Antibody mutations at an acidic site on a PilZ domain

A row of aspartates is costly to bury, because each carboxylate gives up water and needs a polar partner in return. This site on a PilZ domain-containing protein from Alcanivorax set such a row beside strands bearing nonpolar side chains, so the antibody Fv faced two kinds of surface at once. All structures were modelled, and whether a mutation helped, hurt or left binding alone was computed rather than measured.

Target sequence: MERRRFRRPRLRLNVKASIGSQPIGHVLNLTDEGVCLTGRGVPPSQVQPLRLDLPIPLYGQREVAVMATPCWHDYLPNGHWRGGFHLQVDDDAVSLLTTLAGRYGDV

Starting Fv: VH: QVQLVQSGAEVKKPGASVKVSCKAFGYTFTGYAIHWVRQAPGQGLEWVGWIRPYNGNTNYAQKFQGRVTMTRDTSISTAYMELSRLRSDDTAVYYCARKASDIPGLDIWGQGTMVTVSS VL: DIQMTQSPSSVSASVGDRVTIACRASESIGHNLNWYQQRPGKAPQLLIYAASYLHSGVPSRFSGSGSGTDFTLTINSLQPEDFATYYCQQTNSSPRTFGGGTKLEIK

A model of the two together, with the target as the first chain:
């Protein structure tokens, strides 16, 4: 079993994640190449577009679209899951994710 | 109402330059990349490049590198595409389109600007 | 550059028919494929993003499928307003190349 531990900076802000209009959880940590999410129910099991909602604007944006590939997940005792995802982001949004991870992460 | 409104049709001679404008309405201009896509008469779509209005960063298709310049004026919510050293095969409708922030697609398109290059 | 090949280049069909349009990438693009509809004399409109997700307001008779190099757009129960040209576009890497288009004509 491959487990991708959180080597990415933890975000100091509450960033929520959705698939389309459906909320699925929130971000535990983020870089421009990967994210760890937590949520309830069933974790995503296939490649999906995600919308990340920022609590405050960054470069005039409150949201960013990413393509997320599931890598691993664990079920927690409290009915939550957590999981790691590889990210691919549009090249016009790479600087946003890099800034988010650098400015608001625990780096 | 969210929309992109482009400047009017242009007729140019070979060797000239053209500058097409794209004005944004109904949303925060700086929050979204603007892509430029052209379409020669009777032909398909061709991606030209993008500009990110917040910081002015650009990315151009290699085919246009050295001839295209994308700029913006954030005070009037307007993006520009300038194409220099025009030749007849640059005759096309030039579209600006907004890259959505919540999905990976171009969700709002301008009406297009016909640029005709003829001697 | 990634080449995008659409087939067929044109198709004639009747109202109520099911139409399938193919798009092939010269190398794997994962799920990074969008479909656009262009009605005569109009700007393109986004139909499908990330291979299979319908853009807001797109009728459910449209569907997309595929991953890697082979993708399809399907229109179930063709309507008169579906007379248009359809383009795929890869969003995996720059330049963001379009397919050559498929013109859908109504018999």
């Amino acid at each position: 079993m491959e487990r991708r531990r959180f080597r990415r900076p933890r975000l100091r802000l509450n960033v929520k994640a959705s698939i389309g209009s459906q909320p699925i959880g929130h971000v535990l940590n983020l870089t421009d190449e990967g994210v760890c999410l937590t949520g309830r129910g069933v974790p995503p099991s296939q490649v999906q577009p995600l919308r990340l909602d920022l609590p405050i604007p960054l470069y005039g944006q409150r949201e960013v679209a990413v393509m997320a590939t599931p890598c691993w997940h664990d079920y927690l005792p409290n009915g939550h899951w957590r999981g790691g995802f590889h990210l691919q982001v549009d090249d016009d949004a790479v600087s946003l994710l890099t800034t988010l991870a650098g400015r608001y992460g625990d780096v | 109402q969210v929309q992109l409104v482009q400047s009017g049709a242009e007729v140019k001679k070979p060797g000239a330059s053209v500058k097409v404008s794209c004005k944004a309405f109904g949303y925060t201009f700086t929050g979204y990349a603007i892509h430029w896509v052209r379409q020669a008469p009777g032909q398909g779509l061709e991606w030209v490049g993008w500009i990110r209005p917040y910081n002015g960063n650009t990315n151009y298709a290699q085919k246009f590198q050295g001839r295209v310049t994308m700029t913006r004026d954030t005070s009037i919510s307007t993006a520009y595409m300038e194409l220099s050293r025009l030749r007849s095969d640059d005759t096309a409708v030039y579209y600006c389109a907004r890259k959505a922030s919540d999905i990976p697609g171009l969700d709002i398109w301008g009406q297009g600007t016909m640029v005709t290059v003829s001697s | 550059d990634i080449q995008m090949t659409q087939s067929p280049s044109s198709v004639s069909a009747s109202v109520g028919d099911r139409v399938t349009i193919a798009c092939r990438a010269s190398e794997s693009i994962g799920h990074n494929l969008n479909w656009y509809q262009q009605r005569p004399g109009k700007a393109p409109q986004l139909l499908i993003y990330a291979a299979s997700y319908l853009h807001s307001g797109v009728p459910s008779r449209f569907s997309g499928s595929g991953s890697g190099t082979d993708f399809t757009l399907t229109i179930n129960s063709l309507q008169p307003e579906d007379f248009a040209t359809y383009y795929c576009q890869q969003t995996n890497s720059s330049p963001r190349t379009f397919g050559g288009g498929t013109k859908l004509e109504i018999k």

Antibody residues are marked HC (heavy chain) or LC (light chain), and unmarked residues belong to the target. Numbering is sequential along each chain. Each variant was made from and compared with the working design, the best up to that point.

LC Y53F removed the hydroxyl from a CDR-L2 tyrosine that lay against target I19 and P49. The variant ranked about level with the start and was not kept. The phenylalanine rested on Q48 and P49, suggesting that the ring mattered more than its hydroxyl.

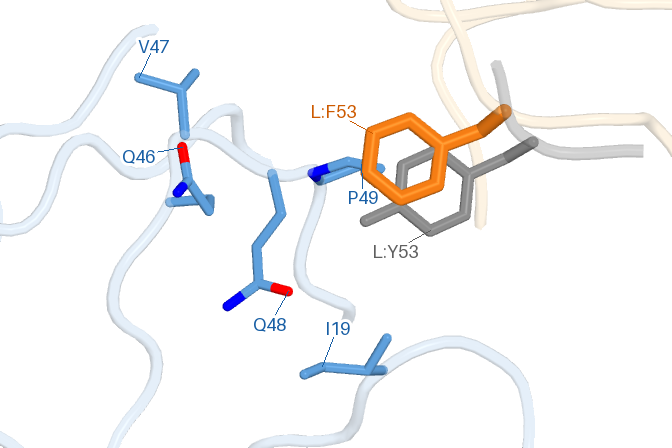
LC Y53F near target I19, Q48 and P49, with the old side chain gray, the new one orange and target residues blue. Here and below, any dashes link polar atoms that lie close in one sampled model; only those that persist from model to model count as bonds in the text.

HC P104M replaced a CDR-H3 proline that only grazed target P49, A65, M67 and D90. It came out ahead in the prediction and became the working design. The methionine settled against M67, V89 and D90, probably because its long, flexible side chain reached surface that proline could not.

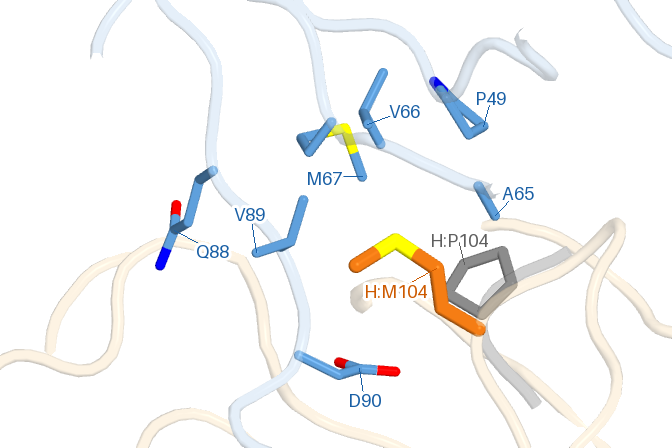
HC P104M with target M67, V89 and D90.

Next door, HC I103F enlarged a residue that had only glancing contact with target A65. This variant ranked far lower and was dropped. It could not be placed reliably on the target, so there were no new contacts to explain the result.

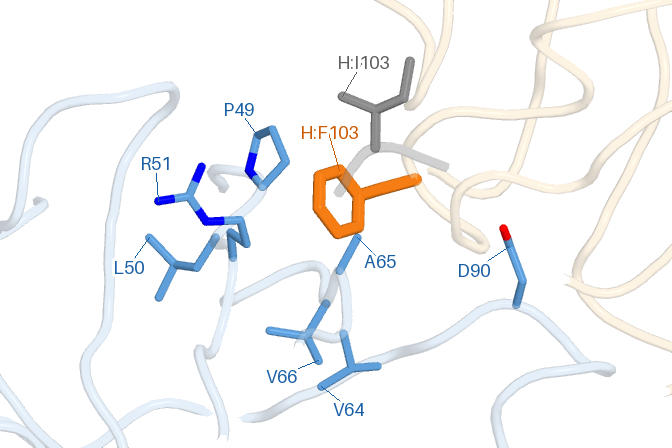
HC I103F, laid onto the earlier design's pose, near target V64, A65 and V66.

In CDR-H1, HC A33I replaced an alanine that scarcely reached target D92. The mutation was predicted to improve binding greatly and was carried forward. Isoleucine pressed against D92, and likely filled space beside an aspartate that already had polar partners.

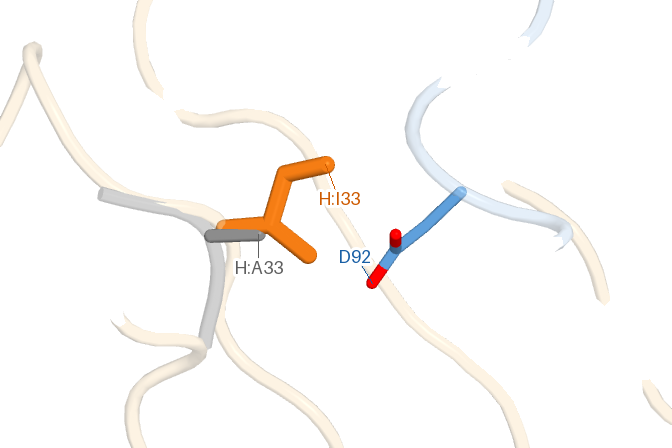
HC A33I beside target D92.

LC H31N changed a CDR-L1 histidine that lay on target V47 and M67 and made a backbone hydrogen bond to Q88. It fell far behind in the prediction and was set aside. Asparagine kept only the V47 contact, and HC M104 lost its packing with V89 and D90. The small amide probably could not cover the patch as a ring did.

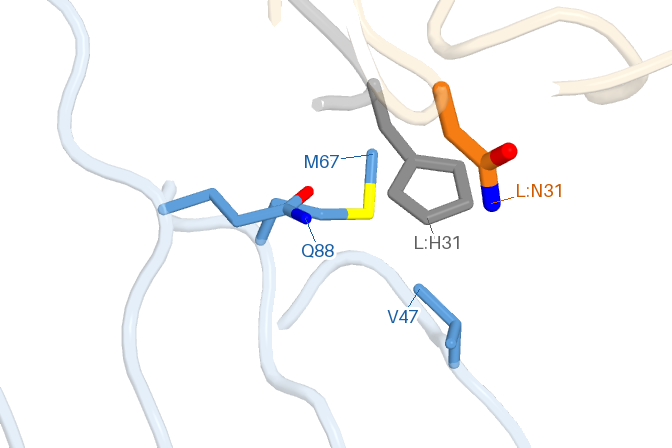
LC H31N with target V47, M67 and Q88.

LC H31Y + LC N32L changed the same histidine and its neighbour, an asparagine that touched target Q88 and hydrogen-bonded to the V89 backbone. The pair ranked higher and entered the working design. Tyrosine reproduced the histidine's contacts, while leucine stayed against Q88 without the hydrogen bond, and LC A50 gained contact with M67. Nonpolar packing may have outweighed the lost bond, though this variant alone could not separate the two mutations.

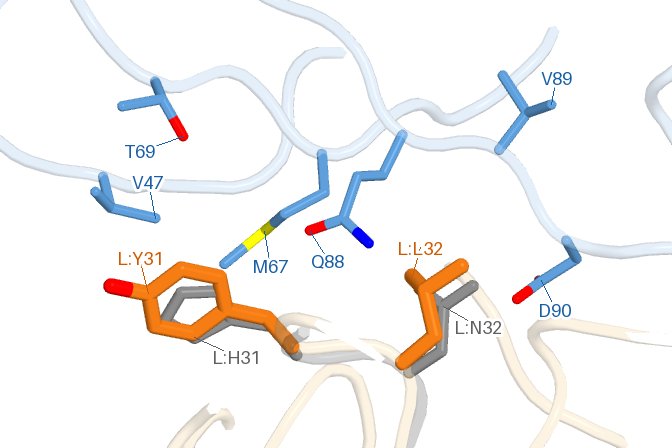
LC H31Y + LC N32L with target V47, M67, Q88 and V89.

LC T91Y put a large ring in place of a CDR-L3 threonine that hydrogen-bonded to target D90 and, backbone to backbone, to D91. Predicted binding was greatly impaired, so the threonine stayed. Tyrosine still touched D90 but made neither bond, and HC H35 lost its hold on D92. The ring was probably too bulky for this polar spot.

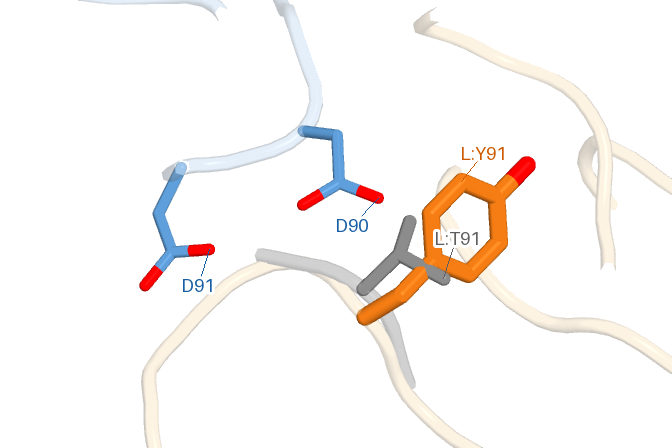
LC T91Y beside target D90 and D91.

LC Y31H restored histidine where tyrosine met target V47, M67 and Q88, leaving LC L32 in place. The ranking hardly moved, and the working design kept tyrosine. Histidine made the same contacts, which suggested that either ring served and that LC N32L had supplied the earlier gain.

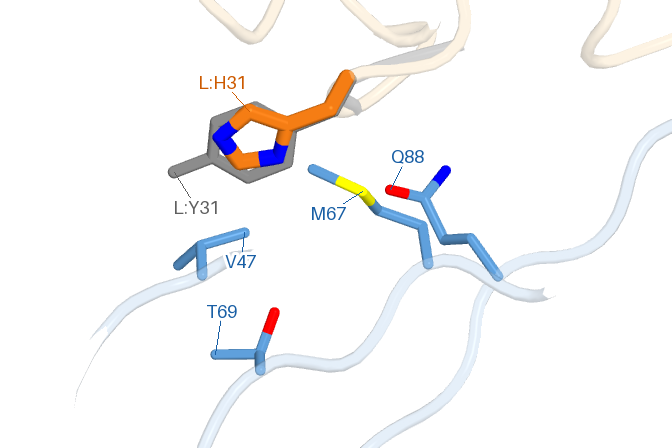
LC Y31H with target V47, M67 and Q88.

LC Y53P + LC S94D replaced a tyrosine that by then lay on target Q48 and P49 and bonded to the V47 backbone, along with a CDR-L3 serine that brushed D91. The variant ranked far lower and was discarded. Proline touched only P49, and the new aspartate gained a backbone hydrogen bond to D91 but set its negative charge beside that acid. Lost packing, repulsion or both could have been responsible.

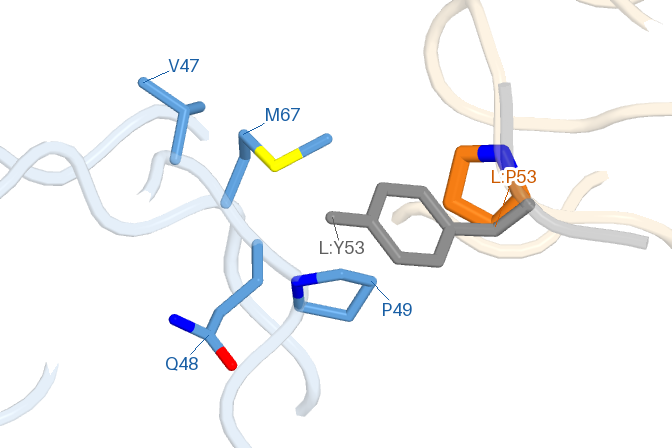
LC Y53P with target V47, Q48 and P49.

HC M104P + LC L32N restored two starting residues, removing a methionine that spanned target A65, V66, M67, V89 and D90 and a leucine that leaned on Q88. It came out far behind in the prediction and was not adopted. Proline only skimmed A65 and D90, while asparagine hydrogen-bonded to Q88. The result fitted the earlier gains at these positions without showing which reversal cost more.

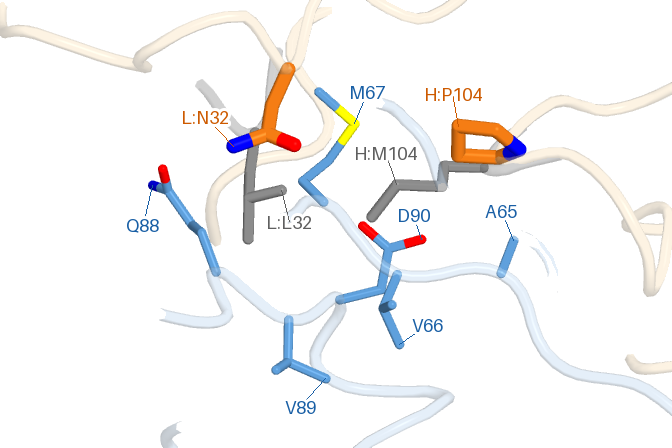
HC M104P + LC L32N with target A65, M67, Q88 and D90.

HC Y54F took the hydroxyl off a CDR-H2 tyrosine resting on target loop residues Y59 and G60. Predicted binding was essentially unchanged, and tyrosine was retained. Phenylalanine covered the same residues, so the hydroxyl appeared dispensable.

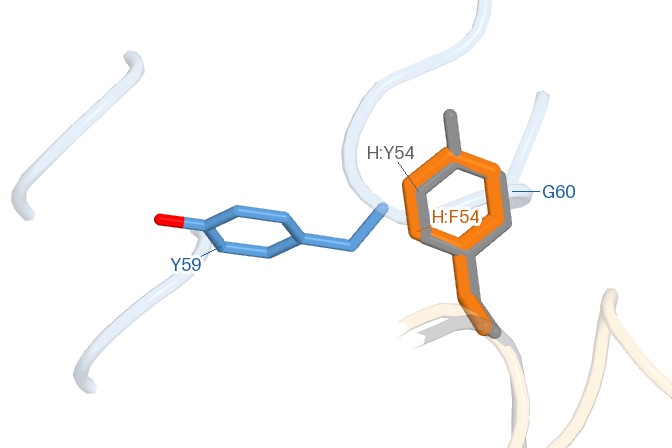
HC Y54F beside target Y59 and G60.

LC R96L removed the charge of a CDR-L3 arginine that formed salt bridges with target D91 and D92. The variant ranked lower and was dropped. Leucine still touched D91 but could not pair with either carboxylate, which was the likely cost.

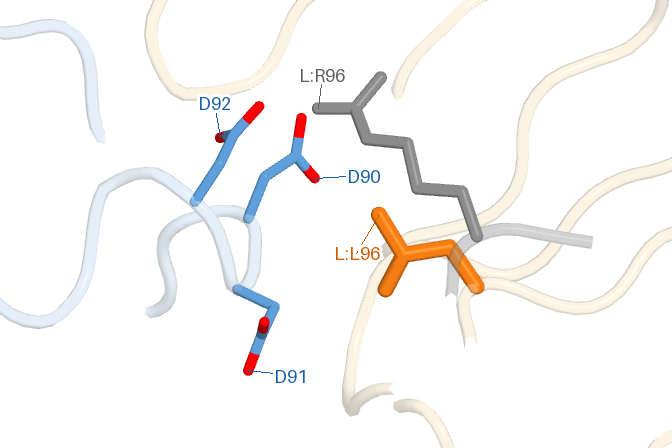
LC R96L with target D90, D91 and D92.

HC K99N replaced a CDR-H3 lysine that lay against target D90 and D92 and formed salt bridges with both. It was predicted to impair binding severely, and the lysine stayed. Asparagine hardly reached either acid, presumably leaving them short of both packing and countercharge.

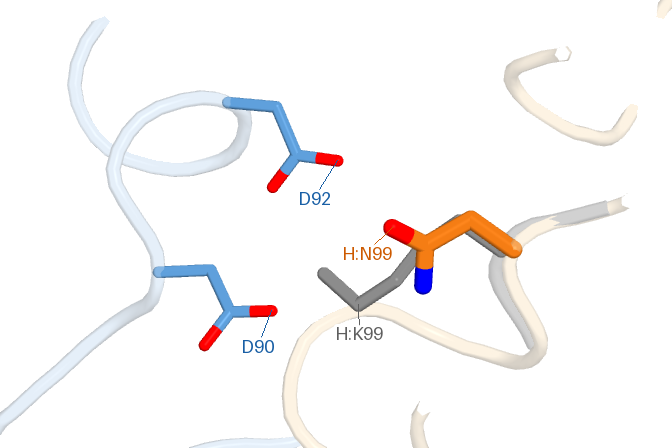
HC K99N with target D90 and D92.

LC T91D put a carboxylate in place of the threonine bonded to target D90 and the D91 backbone. This variant ranked far below the working design and was rejected. The aspartate lost those bonds and sat close to D90, while HC H35 lost contact with D92. Repulsion between the acids probably disturbed the surrounding network.

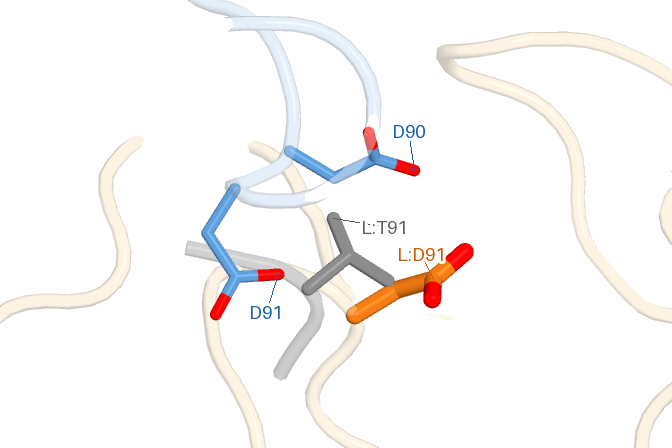
LC T91D beside target D90 and D91.

LC L32R introduced a positive charge where leucine rested on target Q88. The prediction put it far behind, so leucine remained. Arginine kept the Q88 contact and bonded to the V89 backbone, but HC S101 lost E63 and HC H35 lost its packing with D92. Accommodating the long, charged side chain may have shifted the heavy chain's fit.

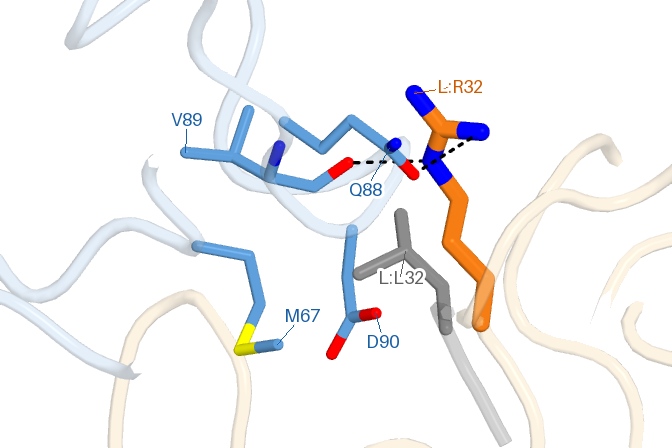
LC L32R with target Q88, V89 and D90.

HC Y54W enlarged the ring lying on target Y59 and G60. It ranked about the same and was not carried forward. Tryptophan touched the same residues as tyrosine and phenylalanine had, so the extra ring area apparently found nothing more to cover.

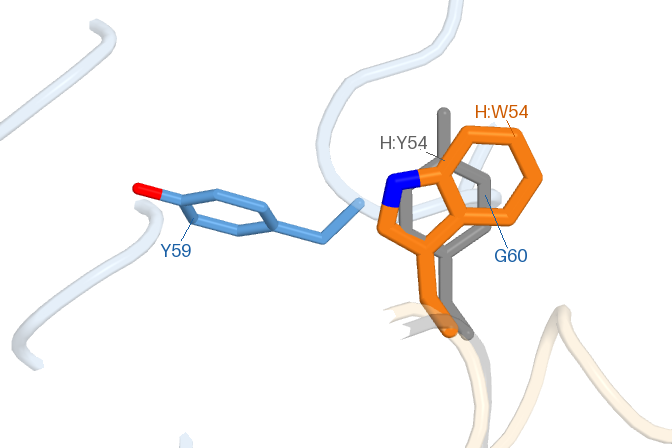
HC Y54W beside target Y59 and G60.

LC Y31A + LC R96N removed both the ring over target V47 and M67 and the arginine paired with D91 and D92. The variant came out behind in the prediction and was set aside. Alanine made only faint contact with M67 and Q88, as did asparagine with D91. Lost packing and lost charge pairing may both have contributed.

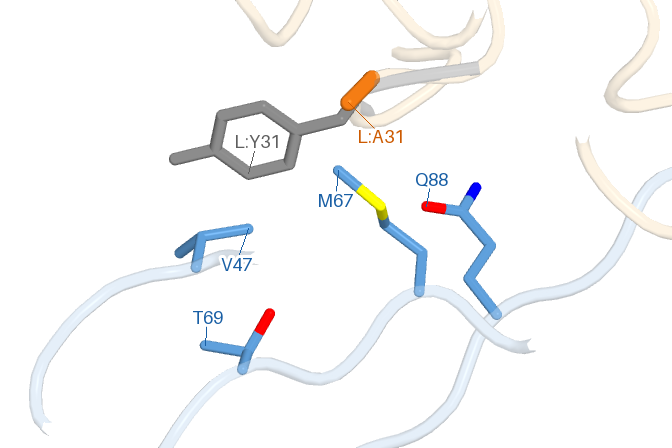
LC Y31A with target V47, M67 and Q88.

HC S101K + HC M104L changed a CDR-H3 serine that hydrogen-bonded to target E63 and, backbone to backbone, to A65, along with the methionine spanning A65, V66, M67, V89 and D90. The pair ranked about even with the working design, which stayed as it was. Lysine kept the backbone bond, touched Q61 and formed a salt bridge with E63, while leucine no longer packed against M67 or V89. Both mutations may have been neutral, or a gain may have offset a loss.

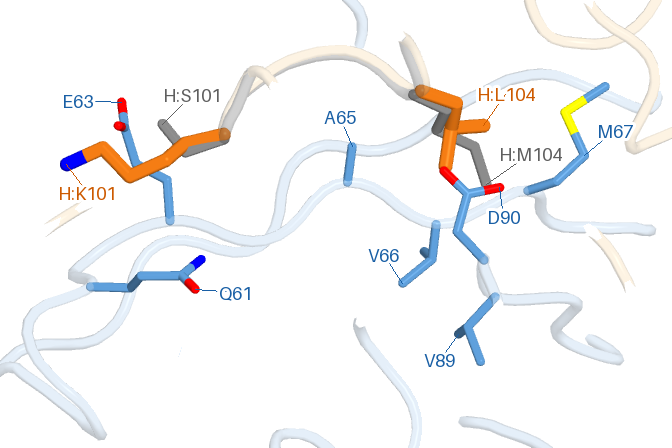
HC S101K + HC M104L with target Q61, E63, A65, M67 and D90.

The best design overall carried HC A33I + HC P104M + LC H31Y + LC N32L. It ranked far higher than the start, and its interface was modelled with confidence.

Final Fv: VH: QVQLVQSGAEVKKPGASVKVSCKAFGYTFTGYIIHWVRQAPGQGLEWVGWIRPYNGNTNYAQKFQGRVTMTRDTSISTAYMELSRLRSDDTAVYYCARKASDIMGLDIWGQGTMVTVSS VL: DIQMTQSPSSVSASVGDRVTIACRASESIGYLLNWYQQRPGKAPQLLIYAASYLHSGVPSRFSGSGSGTDFTLTINSLQPEDFATYYCQQTNSSPRTFGGGTKLEIK

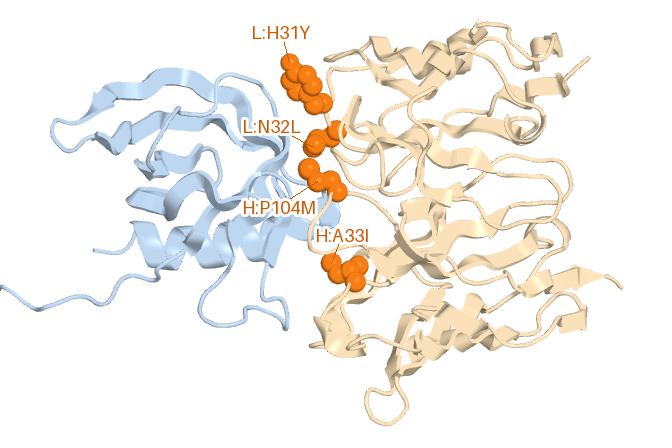
The whole final complex, with the target pale blue, the antibody pale orange and side chains that differ from the start as orange spheres.

At the target's acidic row, D90 to D92, the predictions favored long, positive side chains at HC 99 and LC 96 and a small hydrogen-bonding threonine at LC 91, with HC H35 also bonding to D92. Around that polar core they favored nonpolar packing: isoleucine at HC 33 against D92, methionine at HC 104 across A65 to M67 and V89, and leucine at LC 32 against Q88. A histidine or tyrosine ring suited LC 31, over V47 and M67, while LC 53 and HC 54 accepted each aromatic residue tried.

The predictions went against removing the positive charges facing the aspartates, placing an acid or a bulky ring at LC 91, shrinking LC 31, and putting arginine at LC 32 or phenylalanine at HC 103. Overall, they favored keeping the acids' existing partners and filling the space around them with nonpolar side chains.